Substitutions in a nanobody against a SnoaL-like domain protein from Meiothermus

The nanobody covers a surface of the Meiothermus SnoaL-like domain protein where a helix, several strands and their neighbouring loops meet. The helix carries both acidic and basic side chains, the strands mix aliphatic residues with charged ones, and one loop presents a tryptophan beside an asparagine. All structures and binding outcomes described here are computed rather than measured.

Target sequence: MPTHTELFQKYLHHYAQKDLEAIAAMLAEEVHLRDWNISVRGKAEALRETARNFAEADSLEIRVLELYESANAVAAEVHIIVNDTIELYGVDVVAFDAQGQITAIRSYKGRGD

Starting nanobody: QVQLVESGGGSVQAGGSLRLSCAASGNTSKIFAMGWFRQGPGKEREGVASITSRTGRTYYTDSVKGRFTISQDNAKNTIYLQMNSLKPEDTAMYFCAGMRNMFGDMLDPDDYDYWGRGTQVTVSS

Computed backbone of the complex, before any changes:
């Protein structure tokens, strides 16, 4: 049985590869996806937003700086590089149900350090 | 080097309409999004509306939803702001801005890289 950390790292890998089908397989039907620009509920809406991000990026690299696991969530400090030149520092929090499906993805943007 | 030039500002009575335009020139290929920001007297610059260049996704601050519409003509590298049902509190200098970072906050001026000189909008009661 994969840990929440293993599932979290798998999610980030699929995101960096822009693998929408693999991400879809990880999402619960009532998933909540929020960041500083959007807050949407439901798997279909979450996938539409994810697909929009994939269409805007030529390349994505996501580095985990530190990772913290709780009983039903993982939080990670992340460093994201877009198109090899644009950098973002933030925190991603991913919550899981009892079946290991993602119920929430909450992203918070830092000041760039 | 990107240059942004706003036009269409002016004075109007409350309830009236104005349409702002912003033409971008120079190396515009790296612009992910463009937006309108405003600054009233003694206030901080705030986001009004923004639009992503490739997908046309729009974002609005709450106080303008239903009254303002952002749009674009990518062939002309131009965005527009249709402002309807104007109120005295909409009085401000309006700035066009461009953002390179697709993960930027669409309404946060600190995430925008390129700025126009601004155009004044004055709404009298």
């Amino acid at each position: 049985m994969p840990t929440h950390t293993e599932l979290f790292q798998k999610y980030l890998h699929h995101y960096a590869q822009k693998d929408l089908e693999a991400i879809a397989a990880m999402l619960a039907e009532e998933v909540h996806l929020r960041d500083w620009n959007i807050s949407v509920r439901g798997k279909a809406e979450a996938l539409r937003e994810t697909a929009r991000n994939f269409a805007e990026a030529d390349s994505l690299e996501i580095r985990v700086l530190e990772l913290y696991e709780s009983a039903n969530a993982v939080a990670a400090e992340v460093h994201i590089i877009v198109n090899d030149t644009i950098e973002l520092y933030g925190v991603d929090v991913v919550a899981f149900d009892a079946q290991g499906q993602i119920t929430a993805i909450r992203s918070y943007k830092g000041r760039g350090d | 080097q990107v240059q942004l030039v706003e036009s269409g500002g002016g004075s109007v009575q409350a309830g009236g309409s104005l349409r702002l335009s912003c033409a971008a020139s120079g190396n515009t290929s790296k612009i992910f999004a463009m937006g309108w920001f405003r600054q009233g007297p003694g206030k901080e610059r705030e986001g009004v509306a923004s639009i992503t260049s490739r997908t046309g996704r729009t974002y609005y601050t709450d106080s303008v939803k239903g009254r303002f519409t952002i749009s674009q003509d990518n062939a002309k590298n131009t965005i527009y702001l249709q402002m309807n049902s104007l109120k005295p509190e909409d009085t401000a200098m309006y700035f066009c801005a461009g953002m390179r970072n697709m993960f930027g906050d669409m309404l946060d001026p600190d995430d925008y890289d390129y700025w126009g000189r601004g155009t004044q909008v004055t709404v009298s009661s």

Residues are numbered sequentially along each chain, without an antibody numbering scheme. At the start, the nanobody's binding loops CDR1 and CDR2 lie mainly against the helix, while CDR3 reaches the strands and the loop holding target W36 and N37. Each variant is made from, and compared with, the best design so far, called the working design. Substitutions are always in the binder.

The first variant carries D105E in CDR3, and computed binding goes up. The aspartate rests against target W36. Glutamate, one methylene longer, keeps that contact and also reaches target K109, which gains a hydrogen bond to the backbone of binder F103. The extra reach may help seat the loop against the lysine. This variant becomes the working design.

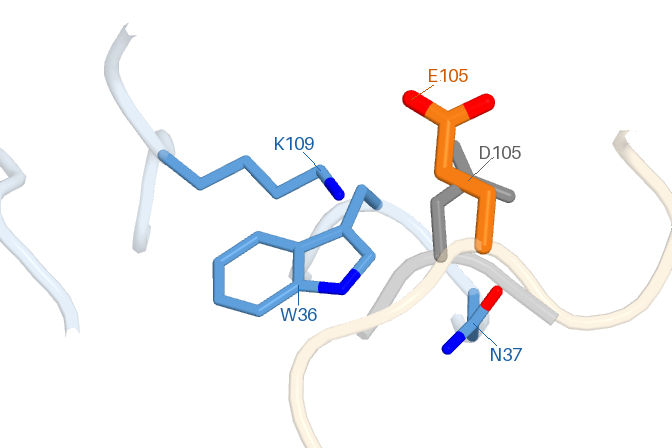
D105E is shown with the old side chain in gray, the new one in orange and target W36, N37 and K109 in blue. Only one of the repeated predictions is pictured each time, with dashes for its possible hydrogen bonds; a bond that most other predictions lack is treated as absent in the text.

With T55V in CDR2 and M99K in CDR3, the nanobody is far less likely to bind, by the model. T55 lies against target E56 and hydrogen bonds to it through both backbone and side chain, whereas M99 has no consistent target contact. The variant cannot be placed reliably on the target, so the loss cannot be assigned to either substitution from this result alone. The pair is dropped.

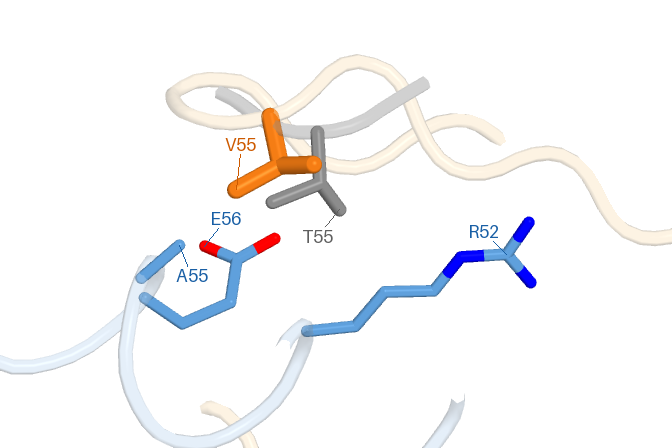
T55V is shown with target R52, A55 and E56.

N101F and E105Q, both in CDR3, leave computed binding about the same. Position 101 shifts from target I86 to E87, and Q105 stays on target W36 but leaves K109. CDR2 gains packing along the helix while binder Y59 and F103 lose some of theirs. These changes may offset one another, and a charge at 105 seems dispensable in this pairing. The working design is unchanged.

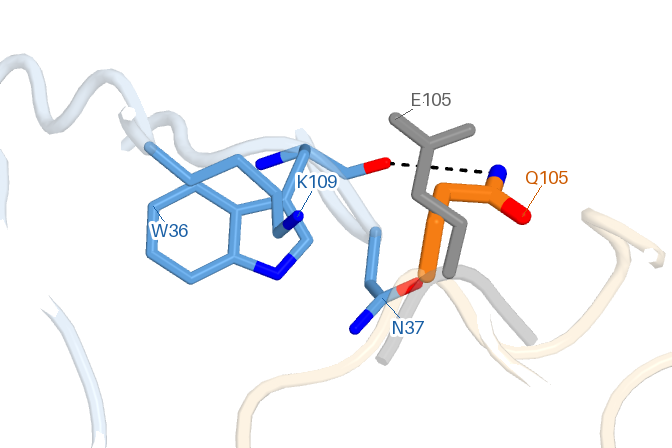
E105Q is shown with target W36, N37 and K109.

Y59D, in CDR2, is expected to give a weaker binder. The tyrosine lies against target N37, which the short aspartate hardly reaches. A new backbone hydrogen bond from binder T55 to target R52 does not make up the difference. The ring probably supplies useful cover for N37, and Y59 stays.

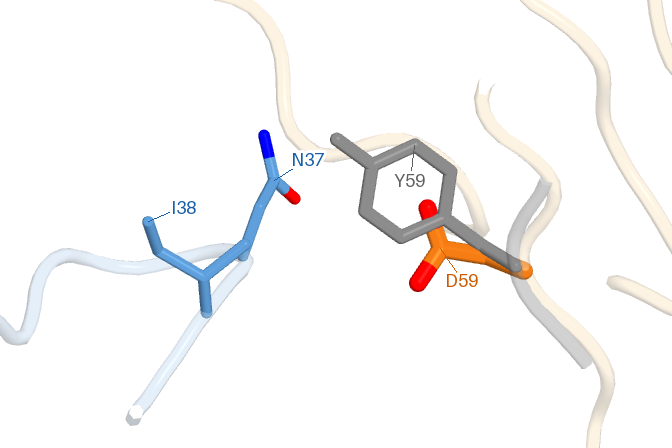
Y59D is shown with target N37 and I38.

The CDR1 variant F32Y scores level with the working design. Either ring sits against target E56, and the added hydroxyl finds no hydrogen-bond partner on the target. Binder M102 loses its own contact with E56 at no apparent cost. The substitution is not adopted.

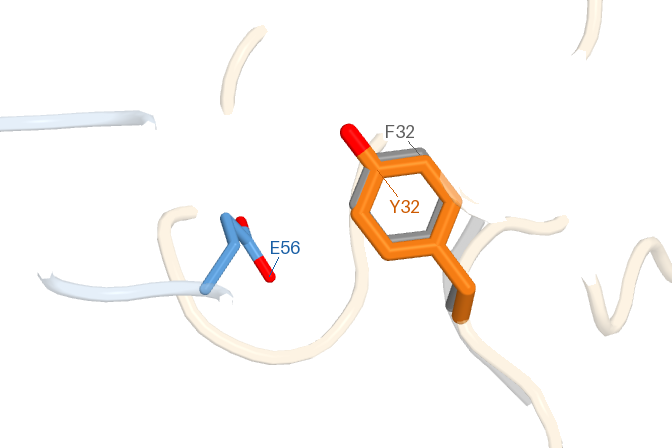
F32Y is shown with target E56.

N101Y makes little difference to computed binding. Like phenylalanine before it, tyrosine trades target I86 for E87. Binder T52, R54 and T55 gain packing around the end of the helix, while Y59 loses target N37 and F103 loses target I86 and E87. An aromatic residue here appears to redistribute contacts without a net gain, and N101 remains.

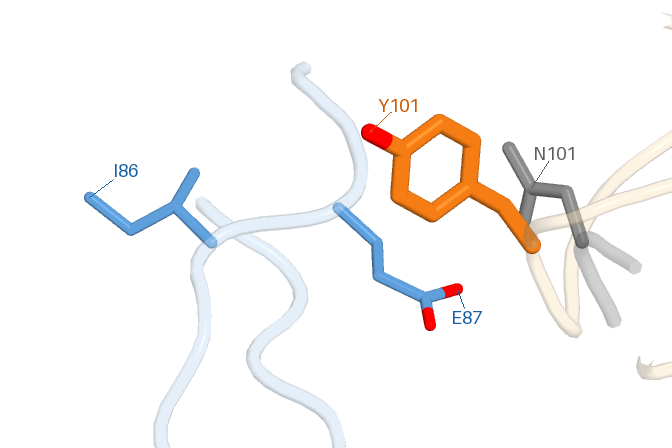
N101Y is shown with target I86 and E87.

With N101S, the nanobody is about as likely to bind as before, by the model. The smaller serine only grazes target I86, and the other contacts hold. This suggests that the asparagine's packing on I86 contributes little. The working design stays as it is.

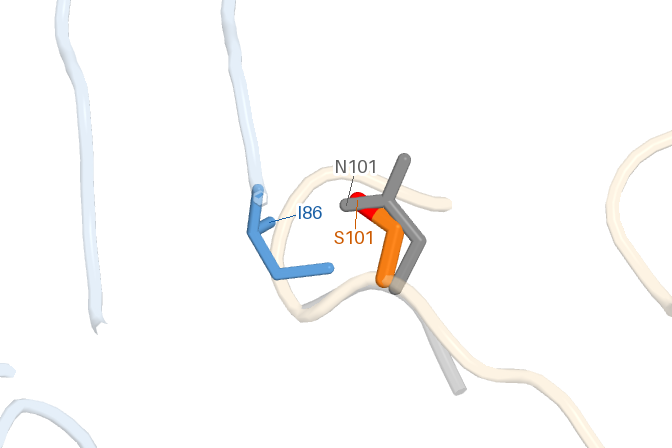
N101S is shown with target I86.

Combining R100F with N101S in CDR3 leaves computed binding essentially unchanged. Arginine and phenylalanine at 100 both merely brush target I86, as does serine at 101. Position 100 seems too peripheral for the exchange of a charge for a ring to matter. Neither substitution is carried forward.

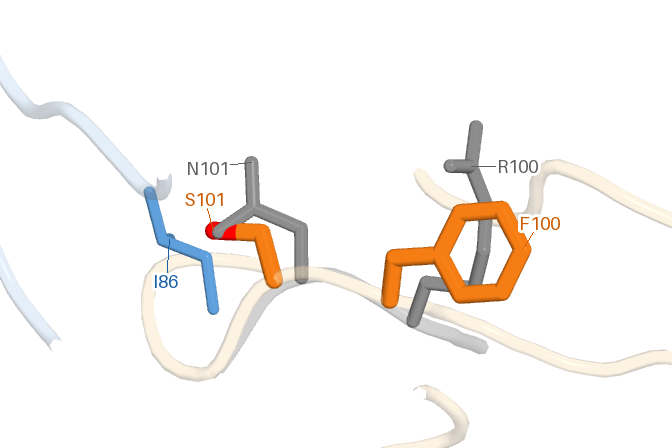
R100F and N101S are shown with target I86.

M106S, further along CDR3, sends computed binding sharply down. The methionine lies against target N37 and also hydrogen bonds to it through its backbone. With serine, the model finds no dependable arrangement of the complex. Since serine has the same backbone groups, the likely cause is loss of the long nonpolar side chain, which may both cover N37 and brace the loop. M106 is retained.

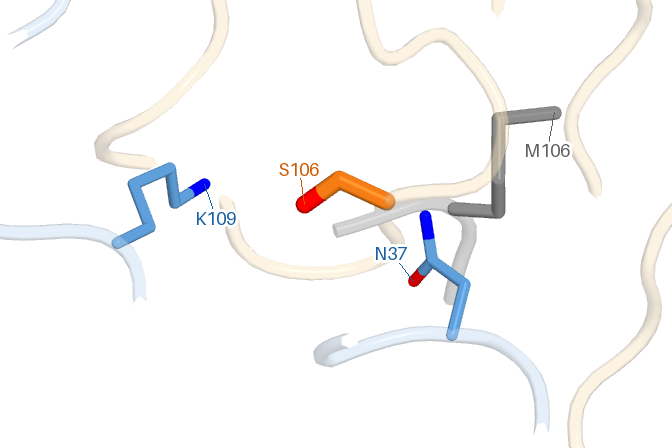
M106S is shown with target N37 and K109.

The CDR2 charge reversal R57D scores below the working design. Binder R57 forms a salt bridge with target E49 while lying against the like-charged target R52. Aspartate pairs with R52 instead, but the E49 bridge is gone, as are binder Y59's contact with target N37 and binder F103's hydrogen bond to target K109. Relieving an apparent repulsion seems to be worth less than what the arginine provides, and R57 stays.

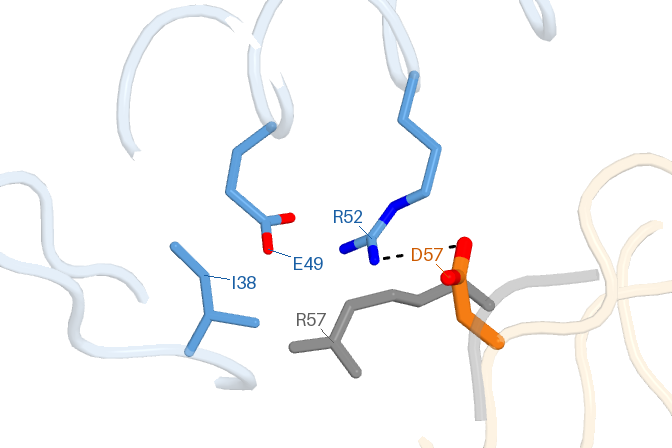
R57D is shown with target I38, E49 and R52.

T55V on its own is expected to make a stronger binder. Valine replaces the threonine hydroxyl with a methyl group, giving up the hydrogen bonds to target E56 and resting against both A55 and E56. Binder R57 gains hydrogen bonds to target N53 and the E49 backbone, and binder T52 adds packing on E56, although binder R54 loses its bond to the A55 backbone. A nonpolar side chain may fit the end of the helix better. This variant becomes the working design, and the earlier loss with T55V and M99K now points to M99K, alone or in combination.

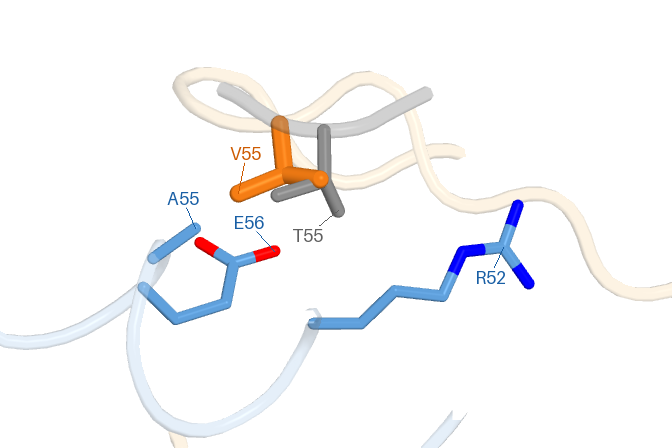
T55V is shown with target R52, A55 and E56.

Computed binding goes down with T52N in CDR2. Both side chains touch and hydrogen bond to target E56, so the local contacts do not explain the result. Elsewhere, binder R54 and R57 gain polar contacts with E56, while the hydrogen bonds from R57 to the target E49 backbone and from binder F103 to target K109 disappear. The threonine is kept.

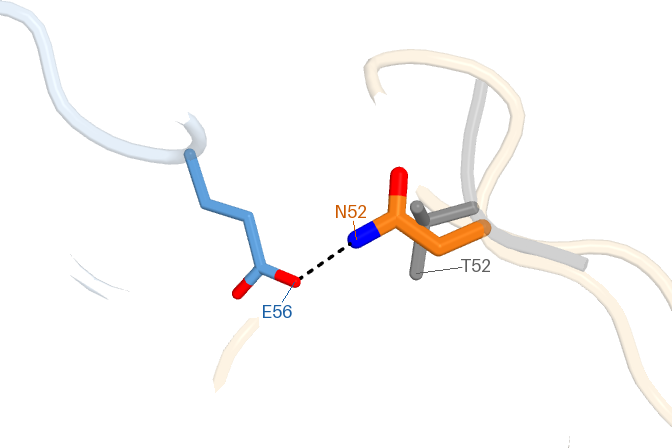
T52N is shown with target E56.

G104R, in CDR3, makes the nanobody less likely to bind, by the model. The backbone hydrogen bond from 104 to target N37 survives, but binder F103 loses its backbone bonds to target W36 and K109, and binder D111 loses its salt bridge with K109. A bulky, positive side chain plausibly distorts the loop and disturbs the nearby lysine. G104 remains.

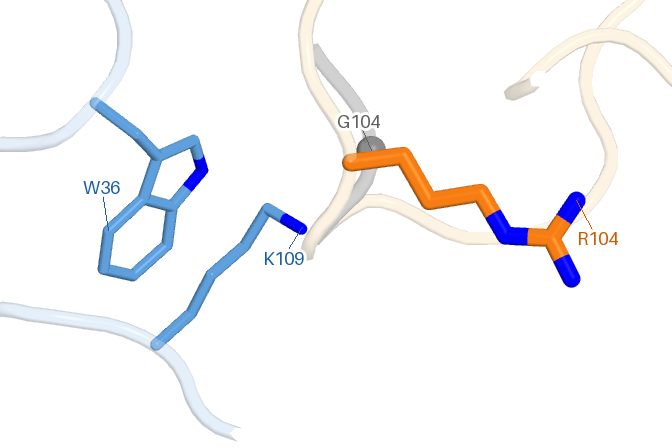
G104R is shown with target W36 and K109.

The variant with F32K in CDR1 and E105N in CDR3 scores above the working design. Position 32 leaves target E56 and only skims I86, while N105 keeps target W36 and releases K109. Binder N101 gains contact with target I86, binder F103 trades packing on target W36 and I86 for N53 and E56, and binder R57 loses its bond to the target E49 backbone. Both substituted residues touch the target less, so the benefit may come from CDR3 settling differently. Neither can be credited alone, and both enter the working design.

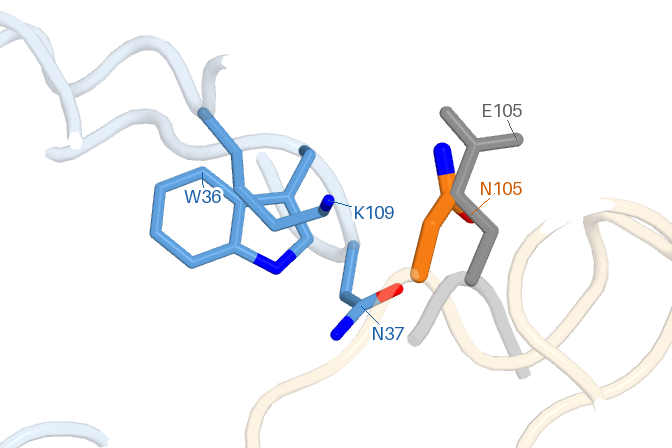
E105N is shown with target W36, N37 and K109.

R57I together with G104R is expected to give a weaker binder. Isoleucine lies against target R52 and E56 but cannot form the arginine's salt bridge with target E49 or its hydrogen bond to N53. R104 keeps the backbone bonds to target W36 and N37, adds a salt bridge and a hydrogen bond with target E87, and touches L88. These additions apparently fail to offset the costs. The result agrees with the earlier losses at both positions, and the pair is discarded.

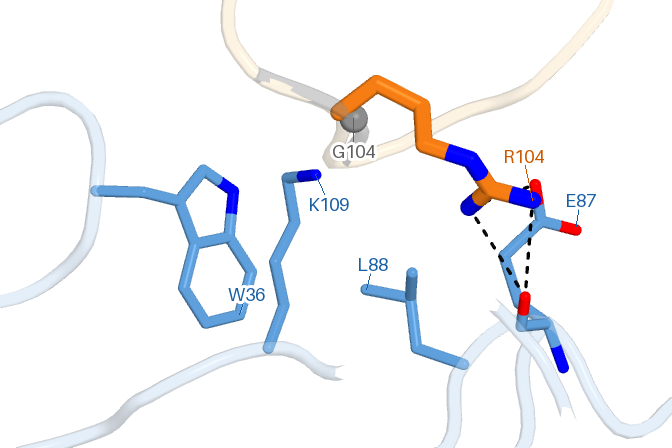
G104R is shown with target W36, E87, L88 and K109.

Computed binding holds steady with N101M and N105S. Methionine reaches target E87 and L88 in place of I86, and serine makes only glancing contact with target W36, N37 and K109. Binder M102 and F103 exchange some partners as well. A small polar residue at 105 appears tolerable, at least alongside M101. The working design does not change.

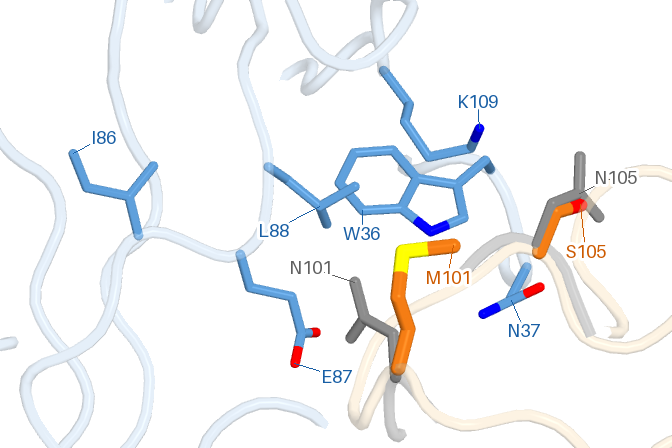
N101M and N105S are shown with target W36, N37, I86, E87, L88 and K109.

D111N, late in CDR3, scores far below the working design. The aspartate forms a salt bridge with target K109, whereas asparagine makes no lasting target contact. Binder N101 and M102 also come away from target I86. Because aspartate and asparagine are nearly the same size, the negative charge is very likely what matters. D111 is retained.

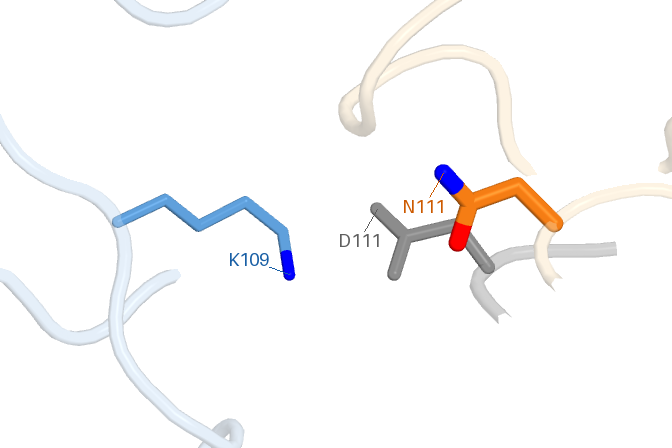
D111N is shown with target K109.

With Y59W and N101T, the nanobody is less likely to bind, by the model. Tryptophan extends the contact with target N37 to I38, and threonine swaps packing on target I86 for a hydrogen bond to E87. Meanwhile binder R57 loses its bond to target N53, and binder M102 and F103 leave target I86 and L88, respectively. The tolerance of position 101 makes the larger ring the likelier cause, though the two are not separated here. Neither is kept.

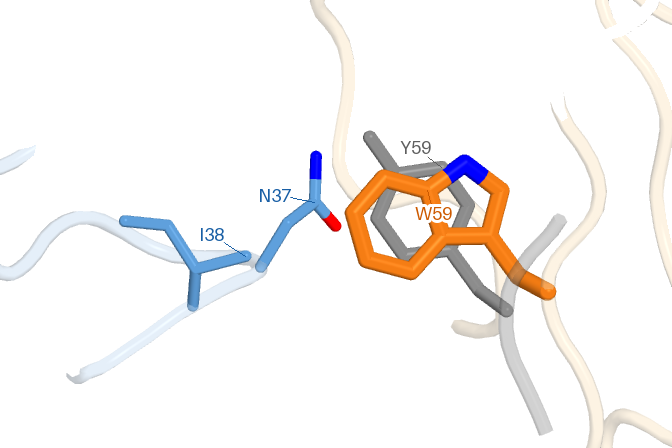
Y59W is shown with target N37 and I38.

N105I brings computed binding down. Isoleucine touches target W36 and K109, as glutamate did, so reaching the lysine is evidently not enough. Binder F103 gains target L60 but loses A57 and L88. A branched, nonpolar side chain may sit poorly beside the charged lysine or constrain the loop. N105 stays.

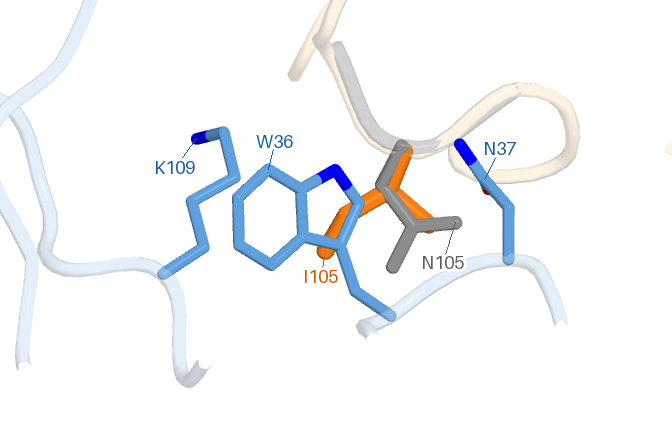
N105I is shown with target W36, N37 and K109.

The best design overall is the working design established by F32K and E105N. It differs from the start by F32K, T55V and D105N, the last reached by way of glutamate. It is expected to be a far stronger binder than the starting nanobody, and its interface is predicted with confidence.

Final nanobody: QVQLVESGGGSVQAGGSLRLSCAASGNTSKIKAMGWFRQGPGKEREGVASITSRVGRTYYTDSVKGRFTISQDNAKNTIYLQMNSLKPEDTAMYFCAGMRNMFGNMLDPDDYDYWGRGTQVTVSS

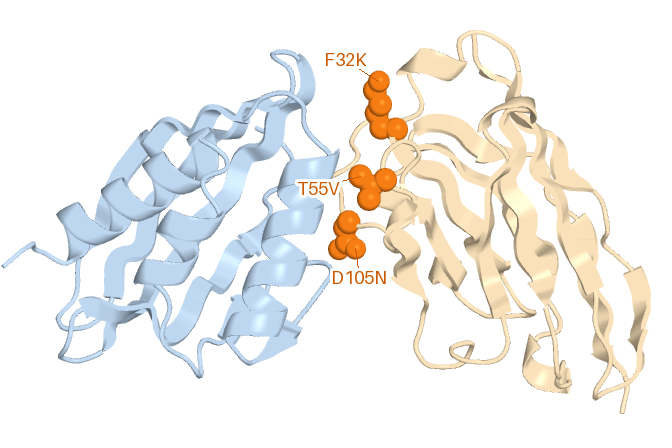
The final complex is shown with the target in pale blue, the binder in pale orange and the side chains that differ from the start as orange spheres.

Against this target, the predictions favor a CDR3 whose backbone hydrogen bonds to target W36 and N37 through positions 103, 104 and 106. They prefer glycine at 104, the long nonpolar methionine at 106, and a negative charge at 111 to pair with target K109. Binder F103 spans the helix and target V82 and L88, although no substitution tests it. Position 105 accepts several polar side chains, and positions 100 and 101 offer little to gain. Lysine at 32 is favored in company with asparagine at 105, but is untested alone.

In CDR2, the predictions favor threonine at 52 against target E56, a small nonpolar valine at 55 over target A55, arginine at 57 reaching target E49 and N53, and tyrosine at 59 on target N37. They weigh most heavily against neutralizing binder D111, shortening M106 to serine and, probably, placing lysine at 99. They also disfavor asparagine at 52, aspartate at 57 or 59, arginine at 104 and isoleucine at 105. Added contacts are a poor guide by themselves, since several variants gain a salt bridge or wider packing and still lose computed binding.